# Editing a nanobody against a Burkholderiales cupin

The starting design is a 122-residue nanobody (VHH) that sits across a helix and a neighbouring strand of a cupin from Burkholderiales. All structures and outcomes here are computed predictions, with nothing measured in an assay.

Target: MDIEAFKRKLIADGYLEIVEKTIEPNHVIDLHSHPYDVRALVLAGSATIACSGEAPRVYQAGDILEVEAGREHTEHYGPDGYSFLVGRRHRG

Starting nanobody: QVQLQESGGGLVQAGGSLRLSCAVSGSISNMEFMDWYRQAPGKQRELVASLSSSGSTEYADSVKGRFTITRDNAKNTVYLQMNSLKPEDTAVYYCHAISLRGGTIYRVQHYWGQGTQVTVSS

Modelled complex:
Amino acid sequence: MDIEAFKRKLIADGYLEIVEKTIEPNHVIDLHSHPYDVRALVLAGSATIACSGEAPRVYQAGDILEVEAGREHTEHYGPDGYSFLVGRRHRG
Amino acid sequence: QVQLQESGGGLVQAGGSLRLSCAVSGSISNMEFMDWYRQAPGKQRELVASLSSSGSTEYADSVKGRFTITRDNAKNTVYLQMNSLKPEDTAVYYCHAISLRGGTIYRVQHYWGQGTQVTVSS
Repeated sequence: MDIEAFKRKLIADGYLEIVEKTIEPNHVIDLHSHPYDVRALVLAGSATIACSGEAPRVYQAGDILEVEAGREHTEHYGPDGYSFLVGRRHRG
Repeated sequence: QVQLQESGGGLVQAGGSLRLSCAVSGSISNMEFMDWYRQAPGKQRELVASLSSSGSTEYADSVKGRFTITRDNAKNTVYLQMNSLKPEDTAVYYCHAISLRGGTIYRVQHYWGQGTQVTVSS
């Protein structure tokens, strides 16, 4: 899925905030949650995302990550950093 | 405040051509997507053509090869060239735009025109 098609789908599904992010190599974000749904397209690098109650999953360029509002998770970013386009959908 | 104003609709015989225009009161270069939709009586509004900020186009299968979306940034205007028109193309045509506004976080904004009637007689 190219970036323009991904943006079109985000907008159609109600993801009305869009963020481009870059994360430094080997960065770790401890267990947390956010009050909005996240859908992200990985542009470069890798991350391991572990949602509570589930096995960790590795995401690489071209993968789509989804984390629902309130879902607790950890983030472990790979040695090449991480670049991604993130849509946020706020619950009304 | 961005406003969209369609023009160029009217009555045309089957096989004919029309060009719709959508004048944008703001800068068209700030739009991530510019689209044309149409709605026939009793039907849901459907996407007809889409033009992205990078110049990529998409068309509904029913109009592919007959309709062309273009833009003129200097005039802040988007066009829909409609050739080989069929009675099935009869509808109100709407201009639609999506902008991404902001610095760190882009907020999606939707803009709609009021529509222009296209009627294709057999």

Numbering is sequential along each chain. The nanobody's CDR1 and CDR2 face the target helix, which presents E4, K7, R8 and I11. CDR3 covers I11 and runs along the target strand from L16 to V19, making backbone hydrogen bonds. Every edit is to the nanobody and builds on the best design so far, called the reference.

## D35->M

D35, in CDR1, forms a salt bridge with the target's R8. Upon D35->M, the complex is predicted to form far less readily. No reliable pose emerges, probably because neutral methionine cannot balance the arginine's charge.

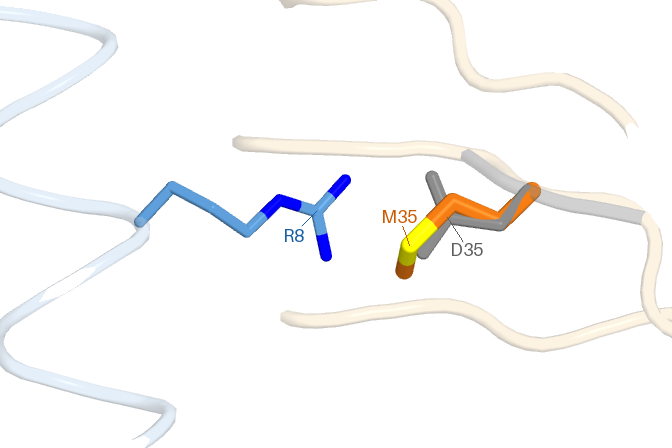
D35->M overlaid on the earlier pose near R8, with the old side chain gray, the new one orange and target residues blue. Here and below, any dashes link polar atoms that lie close in one sampled model; some don't hold up in repeat predictions, and the text doesn't count them.

## F33->R/T104->V

F33, in CDR1, rests against the target's R8 and I11, while T104, in CDR3, only grazes I18 and V19. The pair yields a binder expected to grip far less firmly than the reference. Its placement is uncertain. Arginine beside the target's R8 could be repelled, but neither edit is isolated.

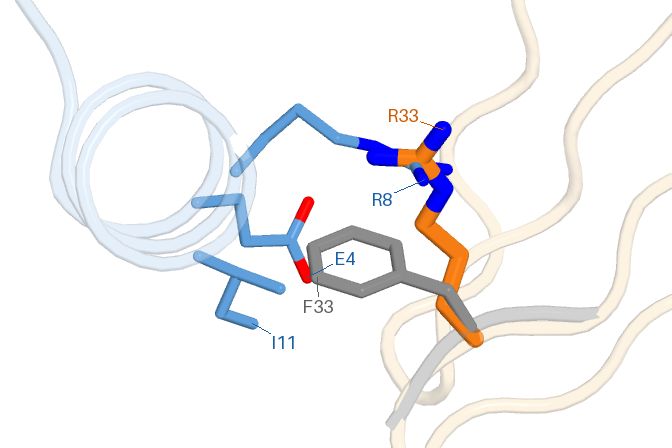
F33->R overlaid on the earlier pose, with target E4, R8 and I11.

## V108->P

V108, in CDR3, contacts the target's I11, L16 and I18 and makes a backbone hydrogen bond with L16. In the computational screen, V108->P is predicted to strengthen binding, and it becomes the reference.

Proline keeps the I11 and L16 contacts, although the hydrogen bond goes and both it and the binder's L100 lose touch with I18. Lost contacts do not explain a gain; the ring may hold the loop in a suitable shape.

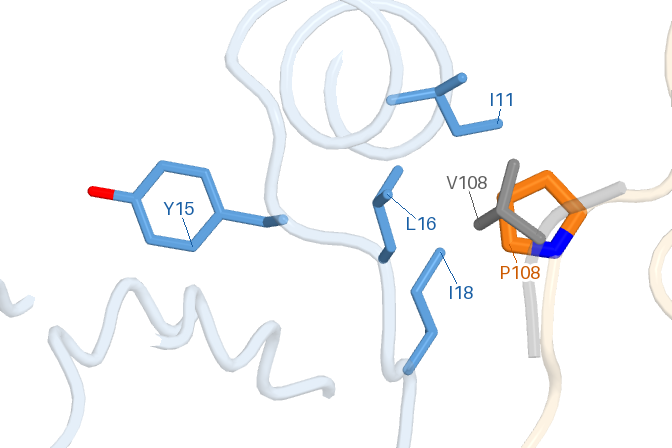
V108->P with target I11, Y15, L16 and I18.

## S54->R/Y106->F

S54, in CDR2, hydrogen-bonds to the target's E4 through side chain and backbone. Y106, in CDR3, lies against I18 and pairs with its backbone. With both edits, the modelled complex forms about as readily, so the reference stays.

R54 keeps the backbone bond and leans on E4, while the binder's S56 gains a hydrogen bond to E4 and S53 loses one. F106 retains only the backbone pairing. These shifts may roughly cancel.

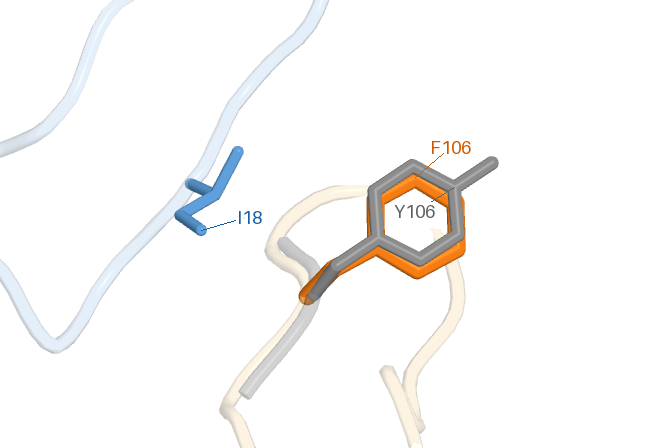
Y106->F beside target I18.

## F33->A

In the reference, F33 lies against the target's R8. F33->A yields a binder predicted to hold on far less firmly. No convincing pose is found, suggesting that a methyl group cannot replace the ring's broad surface against the helix.

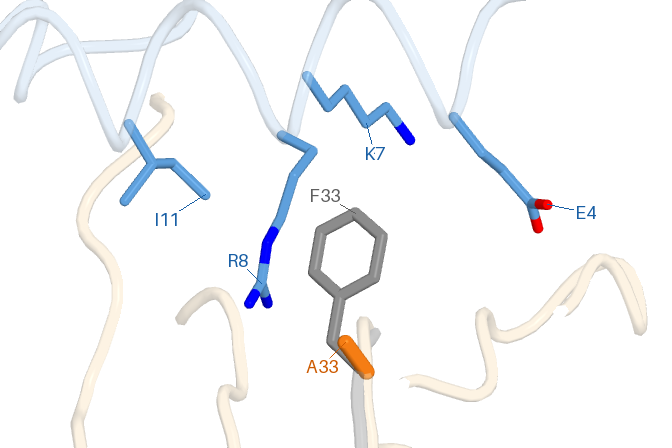
F33->A overlaid on the earlier pose, with target E4, K7, R8 and I11.

## S56->K/R107->Y

S56, in CDR2, has only slight contact with the target's E4, and R107, in CDR3, forms a salt bridge with E17. The screen predicts that the pair strengthens binding, and both edits carry forward.

K56 reaches the target's D2, touching it and forming a salt bridge, while Y107 lies against E17. Moving the charge pair and adding a ring over the strand could both help, and the credit cannot be divided.

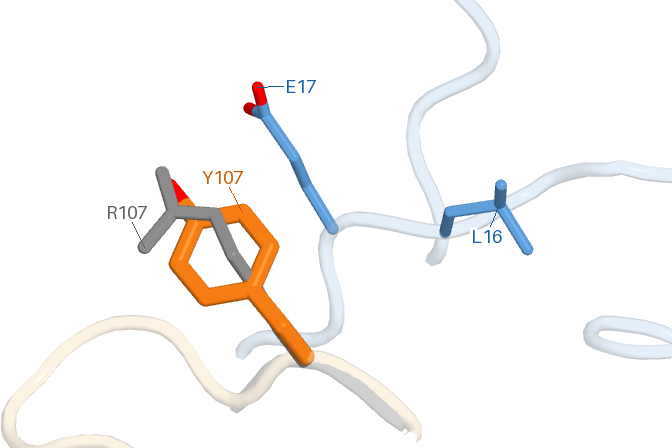
R107->Y with target L16 and E17.

## F33->L

F33 now touches the target's E4, K7 and R8. Upon F33->L, the complex is computed to form far less readily, with no dependable pose. Hydrophobicity alone seems insufficient: a flat aromatic ring may fit better against these long, charged side chains.

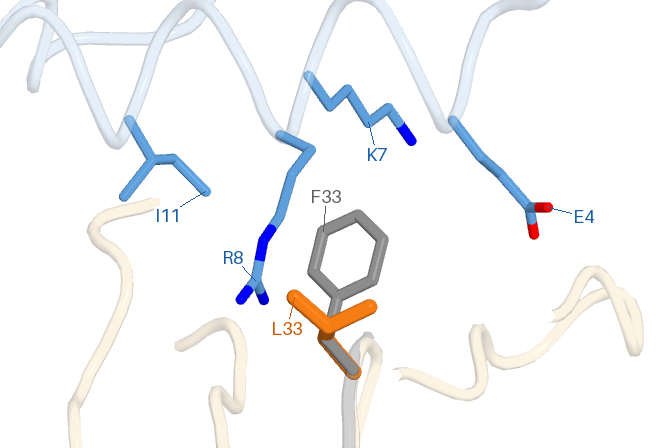
F33->L overlaid on the earlier pose, with target E4, K7, R8 and I11.

## Y107->W

Y107 rests on the target's E17. Y107->W gives a binder with a far weaker predicted grip than the reference. Tryptophan touches L16 as well as E17, while the binder's K56 loses its packing against D2. These contacts do not explain so large a drop, though the wider ring may fit awkwardly.

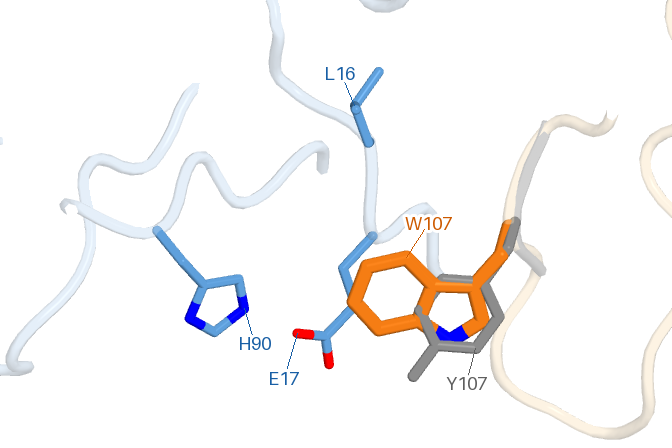
Y107->W with target L16, E17 and H90.

## P108->N

P108 sits against the target's I11 and L16. P108->N is predicted to weaken binding greatly, and the pose becomes uncertain. Asparagine's polar amide probably suits this greasy patch poorly, and proline's constraint on the loop is gone.

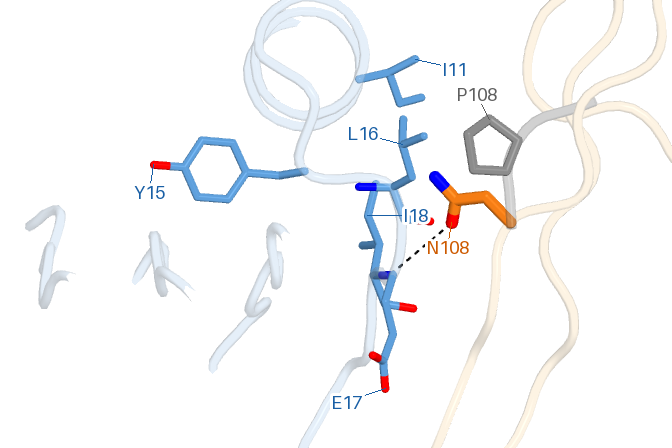
P108->N with target I11, Y15, L16, E17 and I18.

## Y106->L

Y106 now meets the target's I18 through backbone pairing alone. Upon Y106->L, the modelled complex forms more readily, making this the reference.

Leucine keeps the pairing and adds side-chain contact with I18, although the binder's K56 no longer packs against D2. A compact, branched hydrocarbon plausibly nests well beside isoleucine.

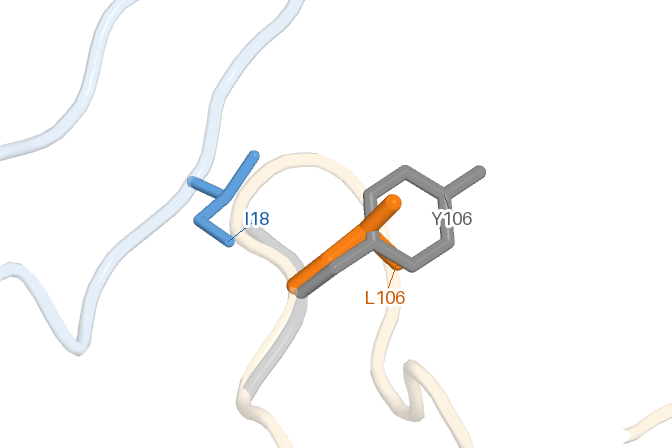
Y106->L beside target I18.

## L106->F

L106 both touches the target's I18 and bonds to its backbone. L106->F yields a binder expected to grip less firmly than the reference. Phenylalanine keeps both interactions, and the binder's K56 regains its packing against D2, so the contacts do not account for the loss. Leucine's shape may simply fit better.

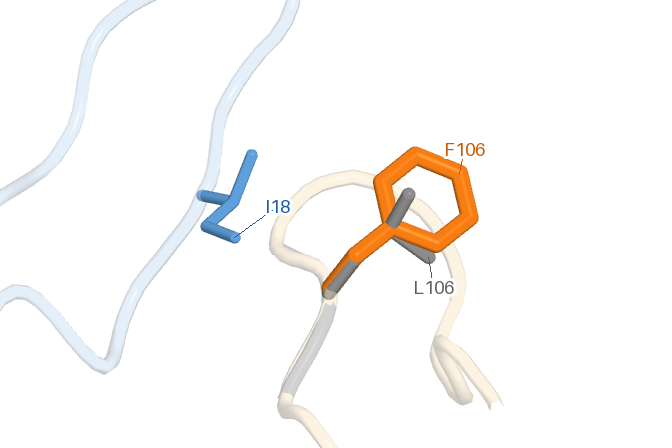
L106->F beside target I18.

## S50->V/H110->F

S50, in CDR2, just brushes the target's R8, and H110, in CDR3, is similarly marginal at I11. Together, the edits are predicted to leave binding about unchanged, and neither is kept. V50 now presses against R8 and F110 against I11, but the extra contact apparently adds little.

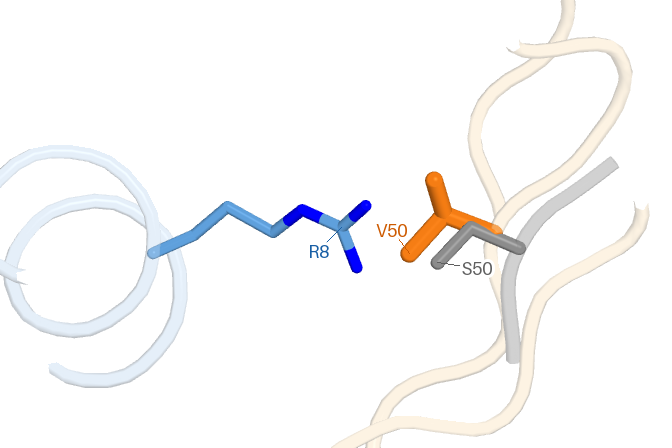
S50->V, from the paired design, beside target R8.

## S50->V

Here S50, at the fringe of the target's R8, changes alone. The complex is predicted to form about as readily, and the reference stands. Valine again contacts R8, so the position seems tolerant. This also suggests that H110->F did little in the previous pair.

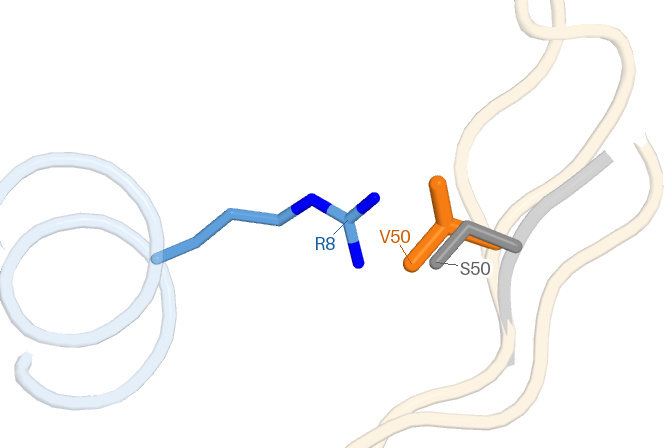
S50->V alone, beside target R8.

## L106->N

L106 supplies a nonpolar side chain next to the target's I18. L106->N yields a binder with a looser computed grip than the reference. Asparagine keeps the backbone pairing and adds a hydrogen bond to I18's backbone, and the binder's S50 gains one to R8. These bonds apparently cannot make up for leucine's lost packing.

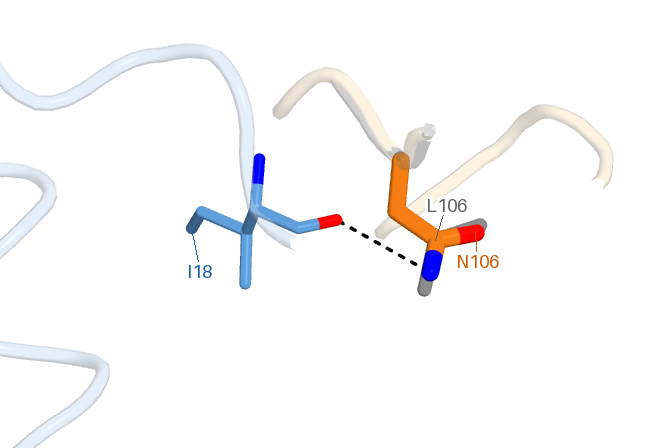
L106->N beside target I18.

## F33->P/S54->T

F33 contacts the target's E4 and R8, and S54 hydrogen-bonds to E4. The screen predicts much weaker binding for the pair, with no trustworthy pose. Losing the ring is the likely cause, given the other changes at 33, but threonine's effect is not separated.

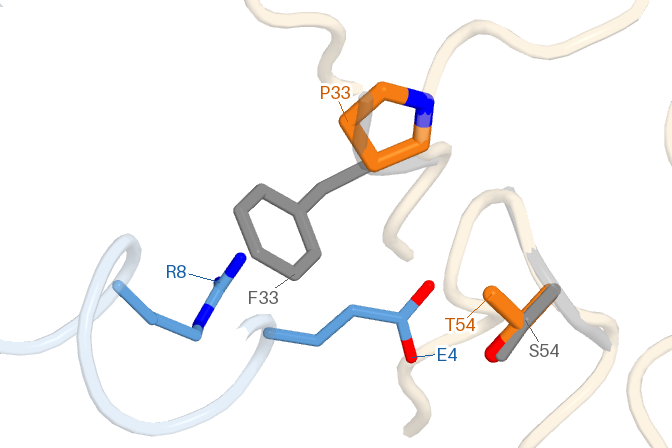
F33->P/S54->T overlaid on the earlier pose, with target E4 and R8.

## P108->R

P108 covers the target's I11 and L16. Upon P108->R, the complex is predicted to form far less readily. The binder cannot be placed with confidence. Like asparagine, arginine probably brings unwelcome polarity to a nonpolar patch while freeing the loop.

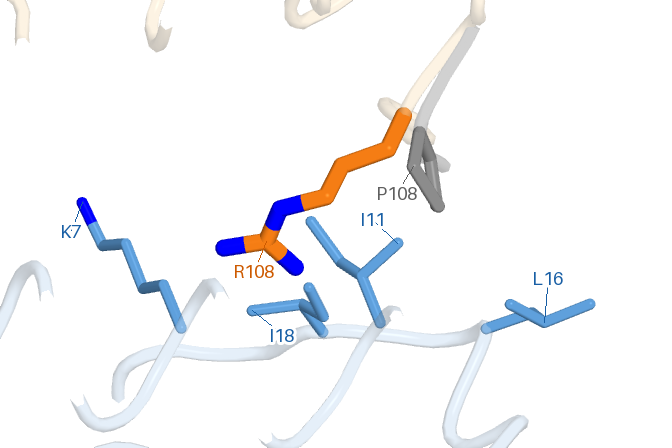
P108->R with target K7, I11, L16 and I18.

## The best design

The best design carries S56->K/Y106->L/R107->Y/V108->P. It is predicted to bind far better than the start, with a confidently modelled interface.

Final nanobody: QVQLQESGGGLVQAGGSLRLSCAVSGSISNMEFMDWYRQAPGKQRELVASLSSSGKTEYADSVKGRFTITRDNAKNTVYLQMNSLKPEDTAVYYCHAISLRGGTILYPQHYWGQGTQVTVSS

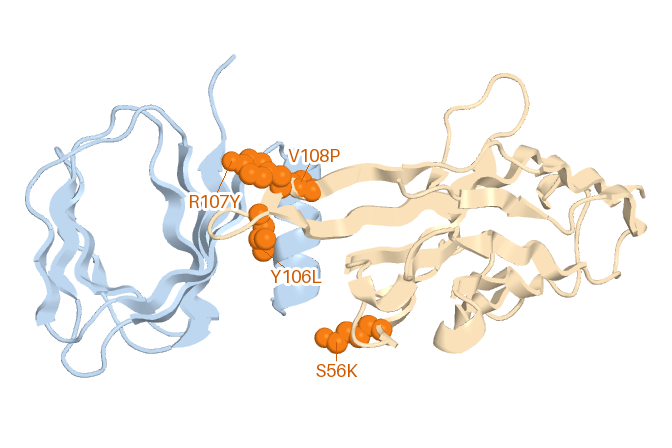
The final complex, with the target pale blue, the binder pale orange and side chains that differ from the start as orange spheres.

## What this target wants

Along the target helix, the predictions favor the binder's aromatic F33 against E4 and R8, and acidic D35 paired with R8. Every design that replaces either fares far worse. The binder's E32 pairs with K7, and serines 52 to 54 hydrogen-bond to E4, though their individual importance is untested.

Along the strand, the predictions favor leucine at binder position 106, with backbone pairing and nonpolar contact at I18, and proline at 108 against I11 and L16. Tyrosine at 107 over E17 and lysine at 56 near D2 are favored as a pair. The binder's unedited I98, L100 and I105 add packing on I11, K7 and the strand, respectively.

The predictions argue against polar or charged residues at 108, tryptophan at 107, and aromatic rings or asparagine in place of L106. Extra nonpolar contact at 50 and 110 brings no clear predicted benefit.